Fitting a nanobody to a NIPSNAP family protein

How does one binder satisfy both the exposed backbone of a strand and a helical surface where charged and aromatic side chains mingle? That is the chemical problem at this site on a NIPSNAP family containing protein from Actinomycetota. Polar groups that give up water need new partners, while nonpolar groups need a close fit. The structures and binding effects described here, however reasonable they look, are computed rather than measured.

Target sequence: MIWQLRTYTIKPGEMDGFLDLWRNWVVPARERLGFEIRGGWFDEQDGTFIWLVGHAAPDGWEAIERHYYEEGGRENFPRDPKDFLAQIETRLLSEA

Starting nanobody: EVQLVESGGGLVQAGGSLRLSCVASGIESNFYTAAWYRQPPGNERDWVATIEGGRTTYADSVKGRFTVSRDNAKNTLYLQMNSLEPEDTATYYCWDSPLGIWGQGTLVTVSS

Numbering runs sequentially along each chain, not by an antibody scheme. Each step alters the current lead, meaning the best design so far, and is judged against it.

Problem 1. Does Tyr32Glu, in the binder's CDR1 loop, reduce affinity for the target?

Solution. No, it raises predicted affinity and is carried forward. Tyrosine rests against target Thr90, Arg91 and Leu92. Glutamate keeps that packing and adds hydrogen bonds to Thr90 and the backbone of Arg91 and Leu92. Neighbouring binder Thr33 gains contacts with target Gln4, Trp61 and Leu92, although binder Pro98 loses its bond to target Arg6. The carboxylate probably satisfies donors that the ring only covers.

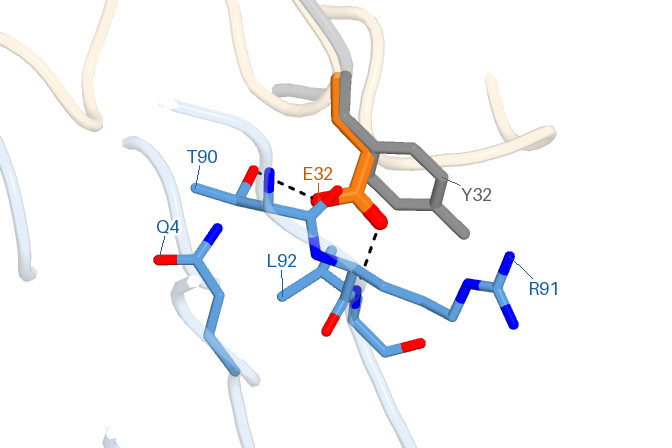
Tyr32Glu, with the old side chain gray, the new one orange, and target Gln4, Thr90, Arg91 and Leu92 blue. Only one of the repeated predictions is pictured each time, with dashes for its possible hydrogen bonds; only those that persist from model to model count as bonds in the text.

Problem 2. Should we worry that Ile27Trp, in CDR1, might harm binding?

Solution. Yes, binding is predicted to worsen, so isoleucine stays. It touches target Leu85, Gln87 and Ile88, whereas tryptophan misses Leu85. Binder Glu28 also loses its backbone hydrogen bond with target Ala86, suggesting that the large ring disturbs the loop's pairing with the strand.

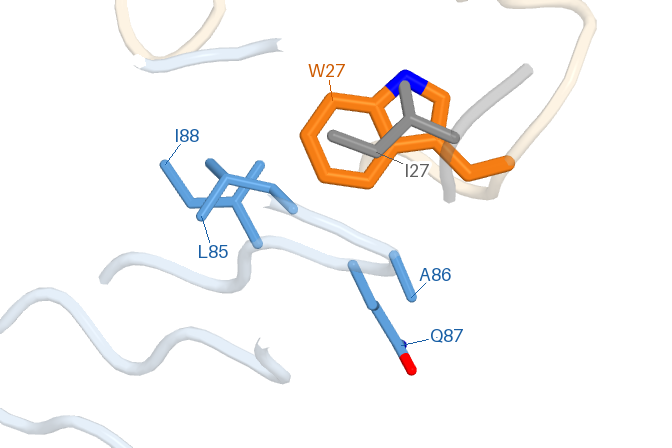
Ile27Trp beside target Leu85, Ala86, Gln87 and Ile88.

Problem 3. Is Glu28Gly in CDR1, together with Gly100Glu in CDR3, an upgrade or a downgrade?

Solution. A predicted downgrade, and neither is kept. Binder Gly28 retains the backbone bonds to target Ala86 and Ile88 but loses packing against Gln87. Where binder Gly100 only grazes target Tyr69, glutamate lies against Tyr68 and Tyr69 and forms salt bridges with target Arg30 and Arg74. However, it also approaches the target's negative Glu65, and binder Pro98 loses its bond to Tyr69. Repulsion or a looser CDR1 could outweigh the salt bridges; this step cannot separate them.

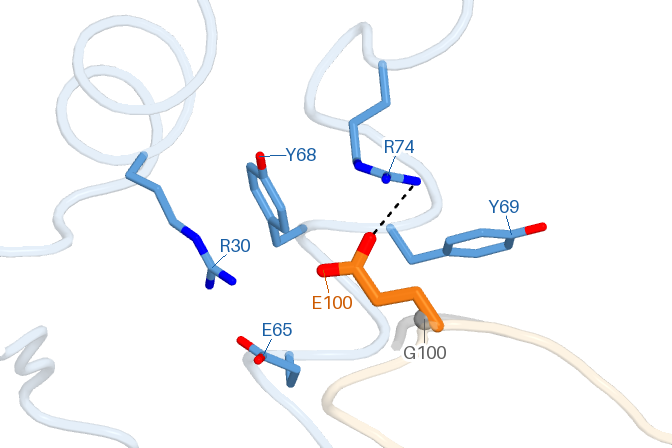
Gly100Glu among target Arg30, Glu65, Tyr68, Tyr69 and Arg74.

Problem 4. We need a binder at least as good as the current lead. Does Leu99Phe, in CDR3, clear that bar?

Solution. No, it is predicted to fall short, and leucine remains. Both side chains meet target Ile88, but binder Ile27 now loses that residue and binder Thr33 loses target Leu92. The rigid ring may nudge CDR1 out of place.

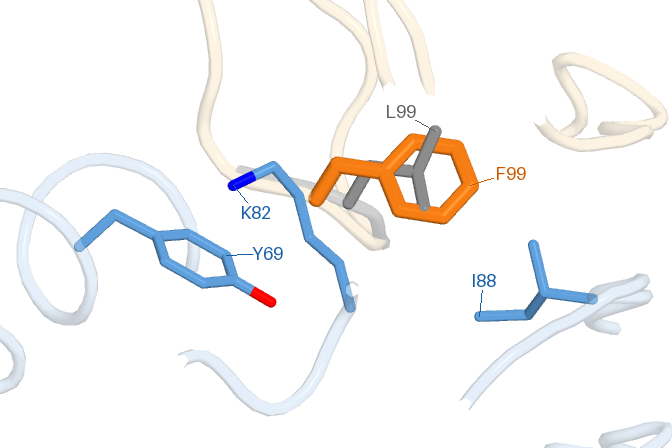
Leu99Phe near target Tyr69, Lys82 and Ile88.

Problem 5. Does Ile27Phe, in CDR1, lower affinity?

Solution. Yes, computed affinity falls, and the substitution is dropped. Isoleucine's packing against target Leu85, Gln87 and Ile88 gives way to a glancing touch on Ala86. Both residues are hydrophobic, so shape seems to be the difficulty.

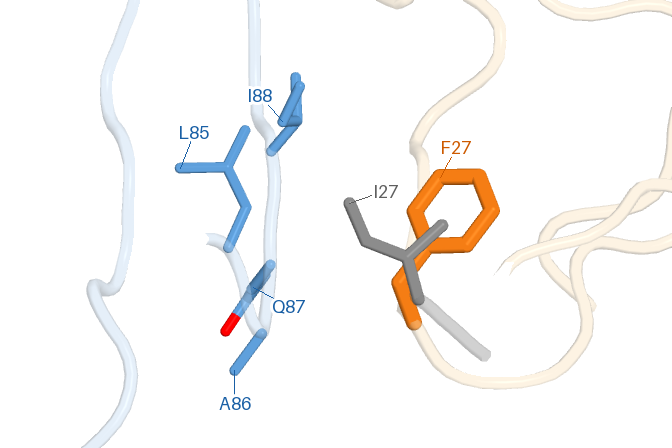
Ile27Phe alongside target Leu85 through Ile88.

Problem 6. Is there reason to fear Glu32Pro with Thr33Leu, both in CDR1?

Solution. Yes, weaker binding is expected, and the current lead stands. Proline keeps only packing against target Thr90, giving up glutamate's hydrogen bonds. Leucine still meets target Trp61 but loses threonine's bond to Gln4 and contact with Leu92. Removing polar partners from these strands is a likely cost, though neither substitution is isolated.

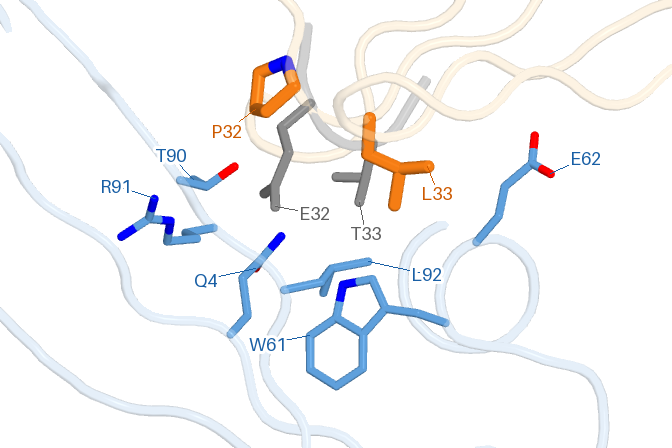
Glu32Pro and Thr33Leu with target Gln4, Trp61, Thr90 and Leu92.

Problem 7. For binding, is Gly100Thr in CDR3 a move up or down?

Solution. Down, by prediction, so glycine stays. Threonine makes fuller contact with target Tyr69, but adjacent binder Leu99 comes away from target Ile88. Since the glutamate variant also costs a neighbour its contact, glycine may permit a loop shape that larger residues disturb.

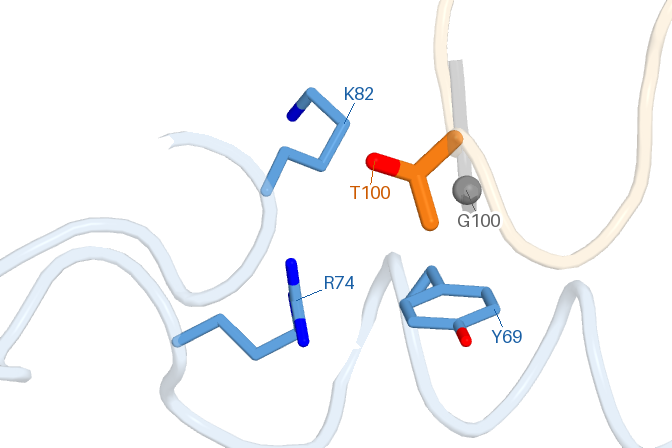
Gly100Thr near target Tyr69, Arg74 and Lys82.

Problem 8. Does Ser29Lys, in CDR1, at least match the current lead?

Solution. Yes, it surpasses it in predicted binding and joins Glu32 in the new lead. Serine hardly reaches target Ile88, while lysine settles against it, plausibly using its long hydrocarbon stem. Binder Ser97 gains hydrogen bonds to target Glu62 and Tyr69, as binder Tyr37 loses its bond to Glu62. The benefit may therefore be partly indirect.

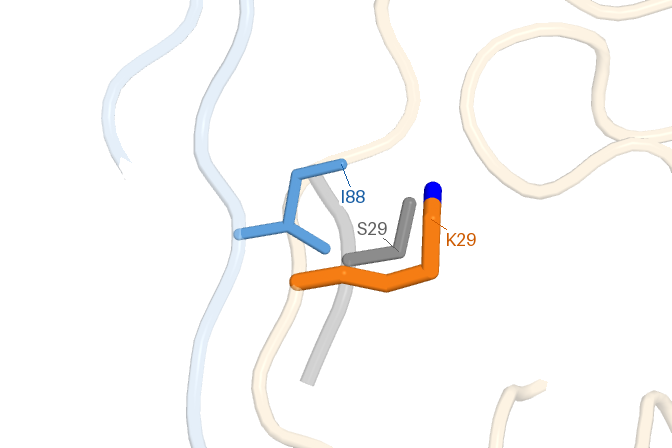
Ser29Lys next to target Ile88.

Problem 9. Do Thr33Gly in CDR1 and Glu52Asp in CDR2 together reduce affinity?

Solution. Yes, modelled affinity drops, and both are discarded. Glycine gives up threonine's contacts with target Gln4, Trp61 and Leu92. Binder Glu52 hydrogen-bonds to the backbone of target Trp61 and Glu62, but the shorter aspartate only rests against Leu92. The start of a helix offers free backbone NH groups to a carboxylate, so reach may matter, although either substitution could explain the loss.

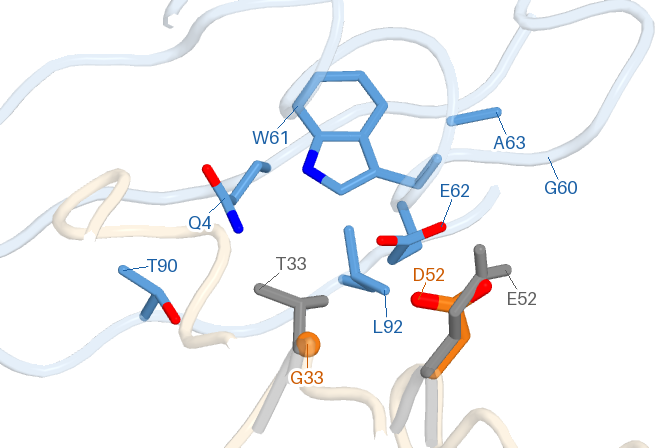
Thr33Gly and Glu52Asp with target Gln4, Trp61, Glu62 and Leu92.

Problem 10. Is Ile27Tyr, in CDR1, a cause for concern?

Solution. Yes, binding is predicted to weaken, and isoleucine is retained. Tyrosine preserves packing against target Leu85 and Ile88 and adds a bond to the Lys82 backbone. Yet binder Glu28 loses its bond with target Ala86, and binder Lys29 leaves Ile88. Aromatic rings appear too bulky for this position.

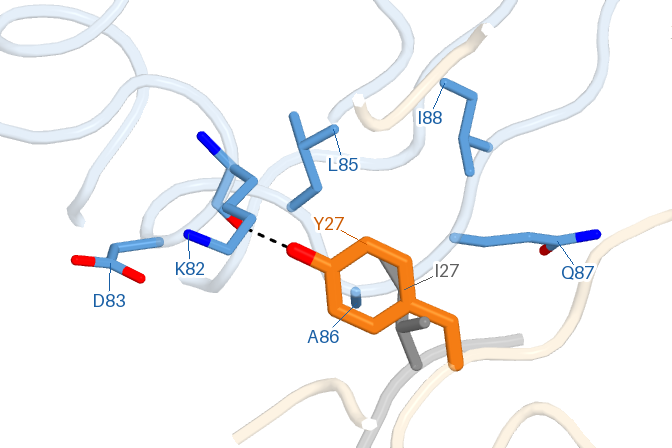
Ile27Tyr near target Lys82, Leu85, Ala86 and Ile88.

Problem 11. Is Thr50Lys in CDR2, with Ser97Tyr in CDR3, an upgrade or a downgrade?

Solution. Neither; the prediction is a sideways move, and the current lead is unchanged. Lysine largely loses threonine's contact with target Glu62. Tyrosine trades serine's hydrogen bonds to target Glu62 and Tyr69 for broader packing across Trp61, Glu62 and Glu65. Gains and losses may cancel.

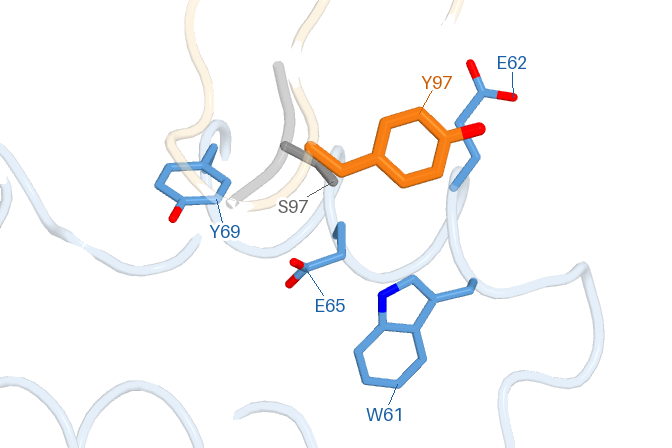
Ser97Tyr with target Trp61, Glu62, Glu65 and Tyr69.

Problem 12. Does Trp95Ile, in CDR3, meet the standard of the current lead?

Solution. No, its predicted binding falls short, so tryptophan stays. Tryptophan lies against target Arg66 and Tyr69 and hydrogen-bonds to Glu62, whereas isoleucine merely brushes Glu62. Binder Ser97 loses its bond there too. This helix seems to suit a broad ring bearing a hydrogen-bond donor.

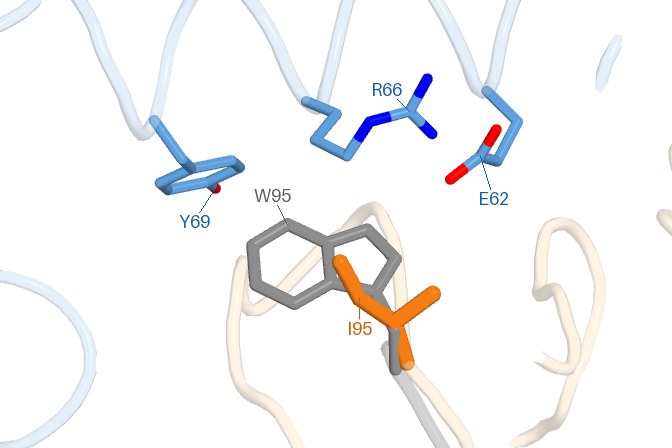
Trp95Ile facing target Glu62, Arg66 and Tyr69.

Problem 13. Does Ile101Phe, in CDR3, cost the binder affinity?

Solution. Yes, it is predicted to, and it is not adopted. Either side chain contacts target Lys82. Elsewhere, target Glu62 loses a hydrogen bond from binder Ser97 and gains one from binder Tyr37. These contacts do not clearly explain the decline.

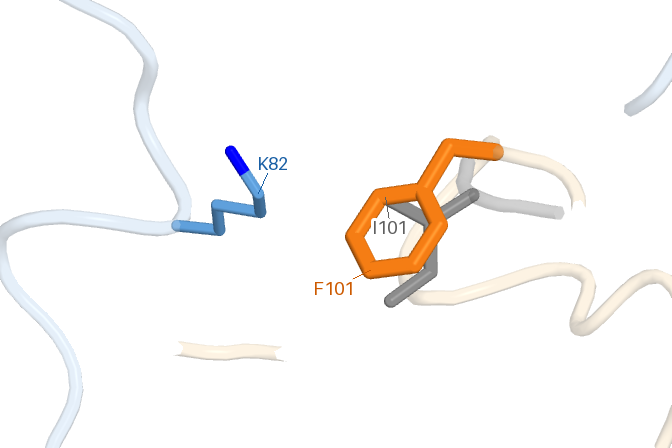
Ile101Phe beside target Lys82.

Problem 14. Should we worry about binding with Leu99Arg, in CDR3?

Solution. Yes, binding is predicted to be far worse, and the variant is rejected. Leucine sits against target Ile88, but the arginine variant cannot be placed reliably, so its contacts are unknown. Forcing a charge against a hydrophobic patch is a plausible cause.

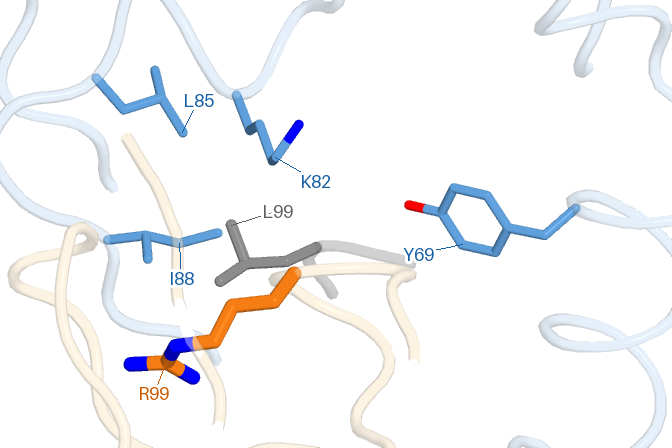
Leu99Arg, overlaid on the earlier design's pose, with target Tyr69, Lys82, Leu85 and Ile88.

Problem 15. Is Leu99Met, at the same position, at least as good as the current lead?

Solution. Yes, it roughly matches it in computed binding, though leucine is kept. Methionine preserves the contact with target Ile88, while binder Ser97 loses its hydrogen bonds. Set beside phenylalanine and arginine, this suggests that the position favors a nonpolar side chain without a rigid ring.

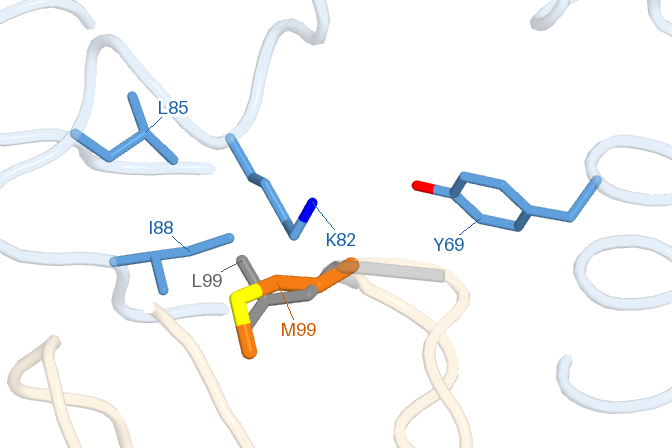
Leu99Met among target Tyr69, Lys82, Leu85 and Ile88.

Problem 16. Does Glu32Tyr in CDR1, combined with Pro98Asp in CDR3, reduce affinity?

Solution. No, predicted affinity stays about level, and the current lead remains. Tyrosine forfeits glutamate's hydrogen bonds to target Gln4, Thr90, Arg91 and Leu92. Aspartate, however, bonds to Gln4 and Thr90 while keeping proline's backbone bonds to target Arg6 and Tyr69. Since glutamate alone outperforms tyrosine in step 1, the new carboxylate probably compensates from the other loop.

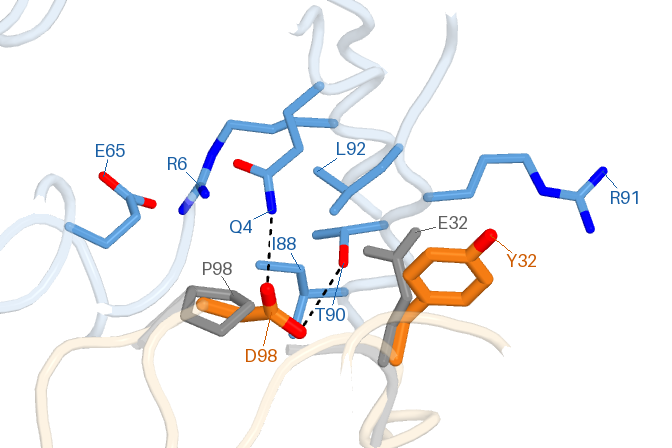
Glu32Tyr and Pro98Asp with target Gln4, Arg6, Thr90, Arg91 and Leu92.

Problem 17. Might Ser97Asn, in CDR3, spoil binding?

Solution. No, it seems to leave predicted binding alone, and serine stays. Serine bonds to target Glu62 and Tyr69; asparagine bonds to the Glu62 backbone and still touches Glu65. Along with the tyrosine variant, this suggests a fairly tolerant position.

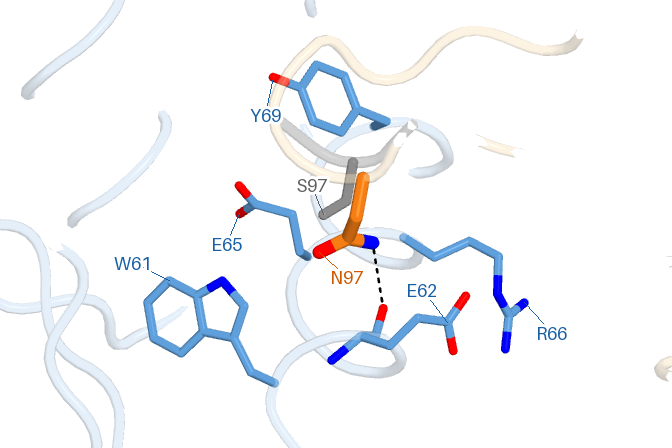
Ser97Asn near target Trp61, Glu62, Glu65, Arg66 and Tyr69.

Problem 18. Is Glu32Met in CDR1, with Glu52Thr in CDR2, a gain or a loss for binding?

Solution. A predicted loss, so both glutamates remain. Methionine only touches target Thr90, without glutamate's hydrogen bonds to the strands. Threonine meets target Leu92 instead of bonding to the Trp61 and Glu62 backbone. The missing carboxylates probably matter, but their separate shares are unknown.

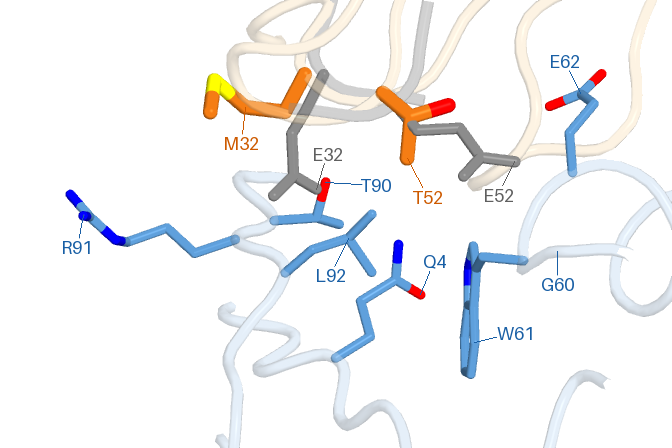
Glu32Met and Glu52Thr with target Gln4, Trp61, Glu62, Thr90 and Leu92.

Problem 19. Does Ile27Val with Glu28Lys, both in CDR1, clear the bar set by the current lead?

Solution. Yes, it is predicted to surpass it, and both are kept. Valine still meets target Leu85 and exchanges Ile88 for Gln87. Lysine preserves glutamate's backbone bonds with target Ala86 and Ile88 and its packing against Gln87. The smaller branch may fit more easily, or the charge reversal may suit an overall acidic target; the contacts do not settle which.

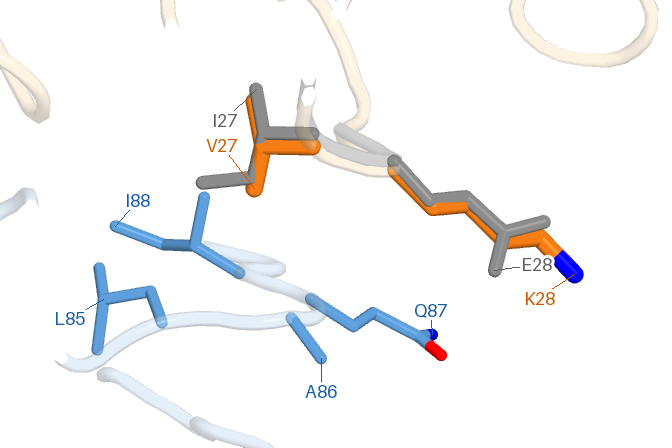
Ile27Val and Glu28Lys along target Leu85, Ala86, Gln87 and Ile88.

The best design overall carries Ile27Val, Glu28Lys, Ser29Lys and Tyr32Glu. Its predicted binding is far better than the starting nanobody's, and its interface is modelled with confidence.

Final sequence: EVQLVESGGGLVQAGGSLRLSCVASGVKKNFETAAWYRQPPGNERDWVATIEGGRTTYADSVKGRFTVSRDNAKNTLYLQMNSLEPEDTATYYCWDSPLGIWGQGTLVTVSS

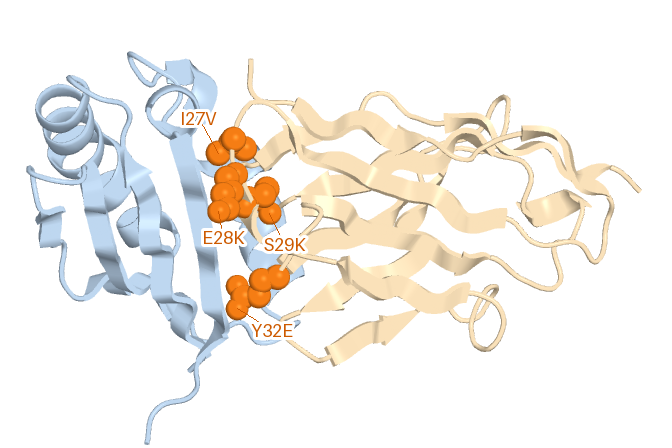
The final complex, with the target pale blue, the binder pale orange, and side chains that differ from the start as orange spheres.

What does this target want from a binder? Along its strand, the predictions favor backbone pairing between binder position 28 and target Ala86 and Ile88, flanked by a compact branched residue at binder position 27 and lysine at 29. They also favor a carboxylate near target Gln4 and Thr90, supplied by binder Glu32 or, apparently, by Asp98. Binder Thr33 adds a bond to Gln4, and binder Glu52 reaches the backbone at the start of the helix, though both are tested only in paired substitutions.

In CDR3, the predictions favor tryptophan at 95 against the helix, leucine or methionine at 99 against target Ile88, glycine at 100 and isoleucine at 101, with more freedom at 97. They argue against aromatic rings at binder position 27, phenylalanine at 99 or 101, removing carboxylates without replacing their hydrogen bonds, and above all arginine at 99.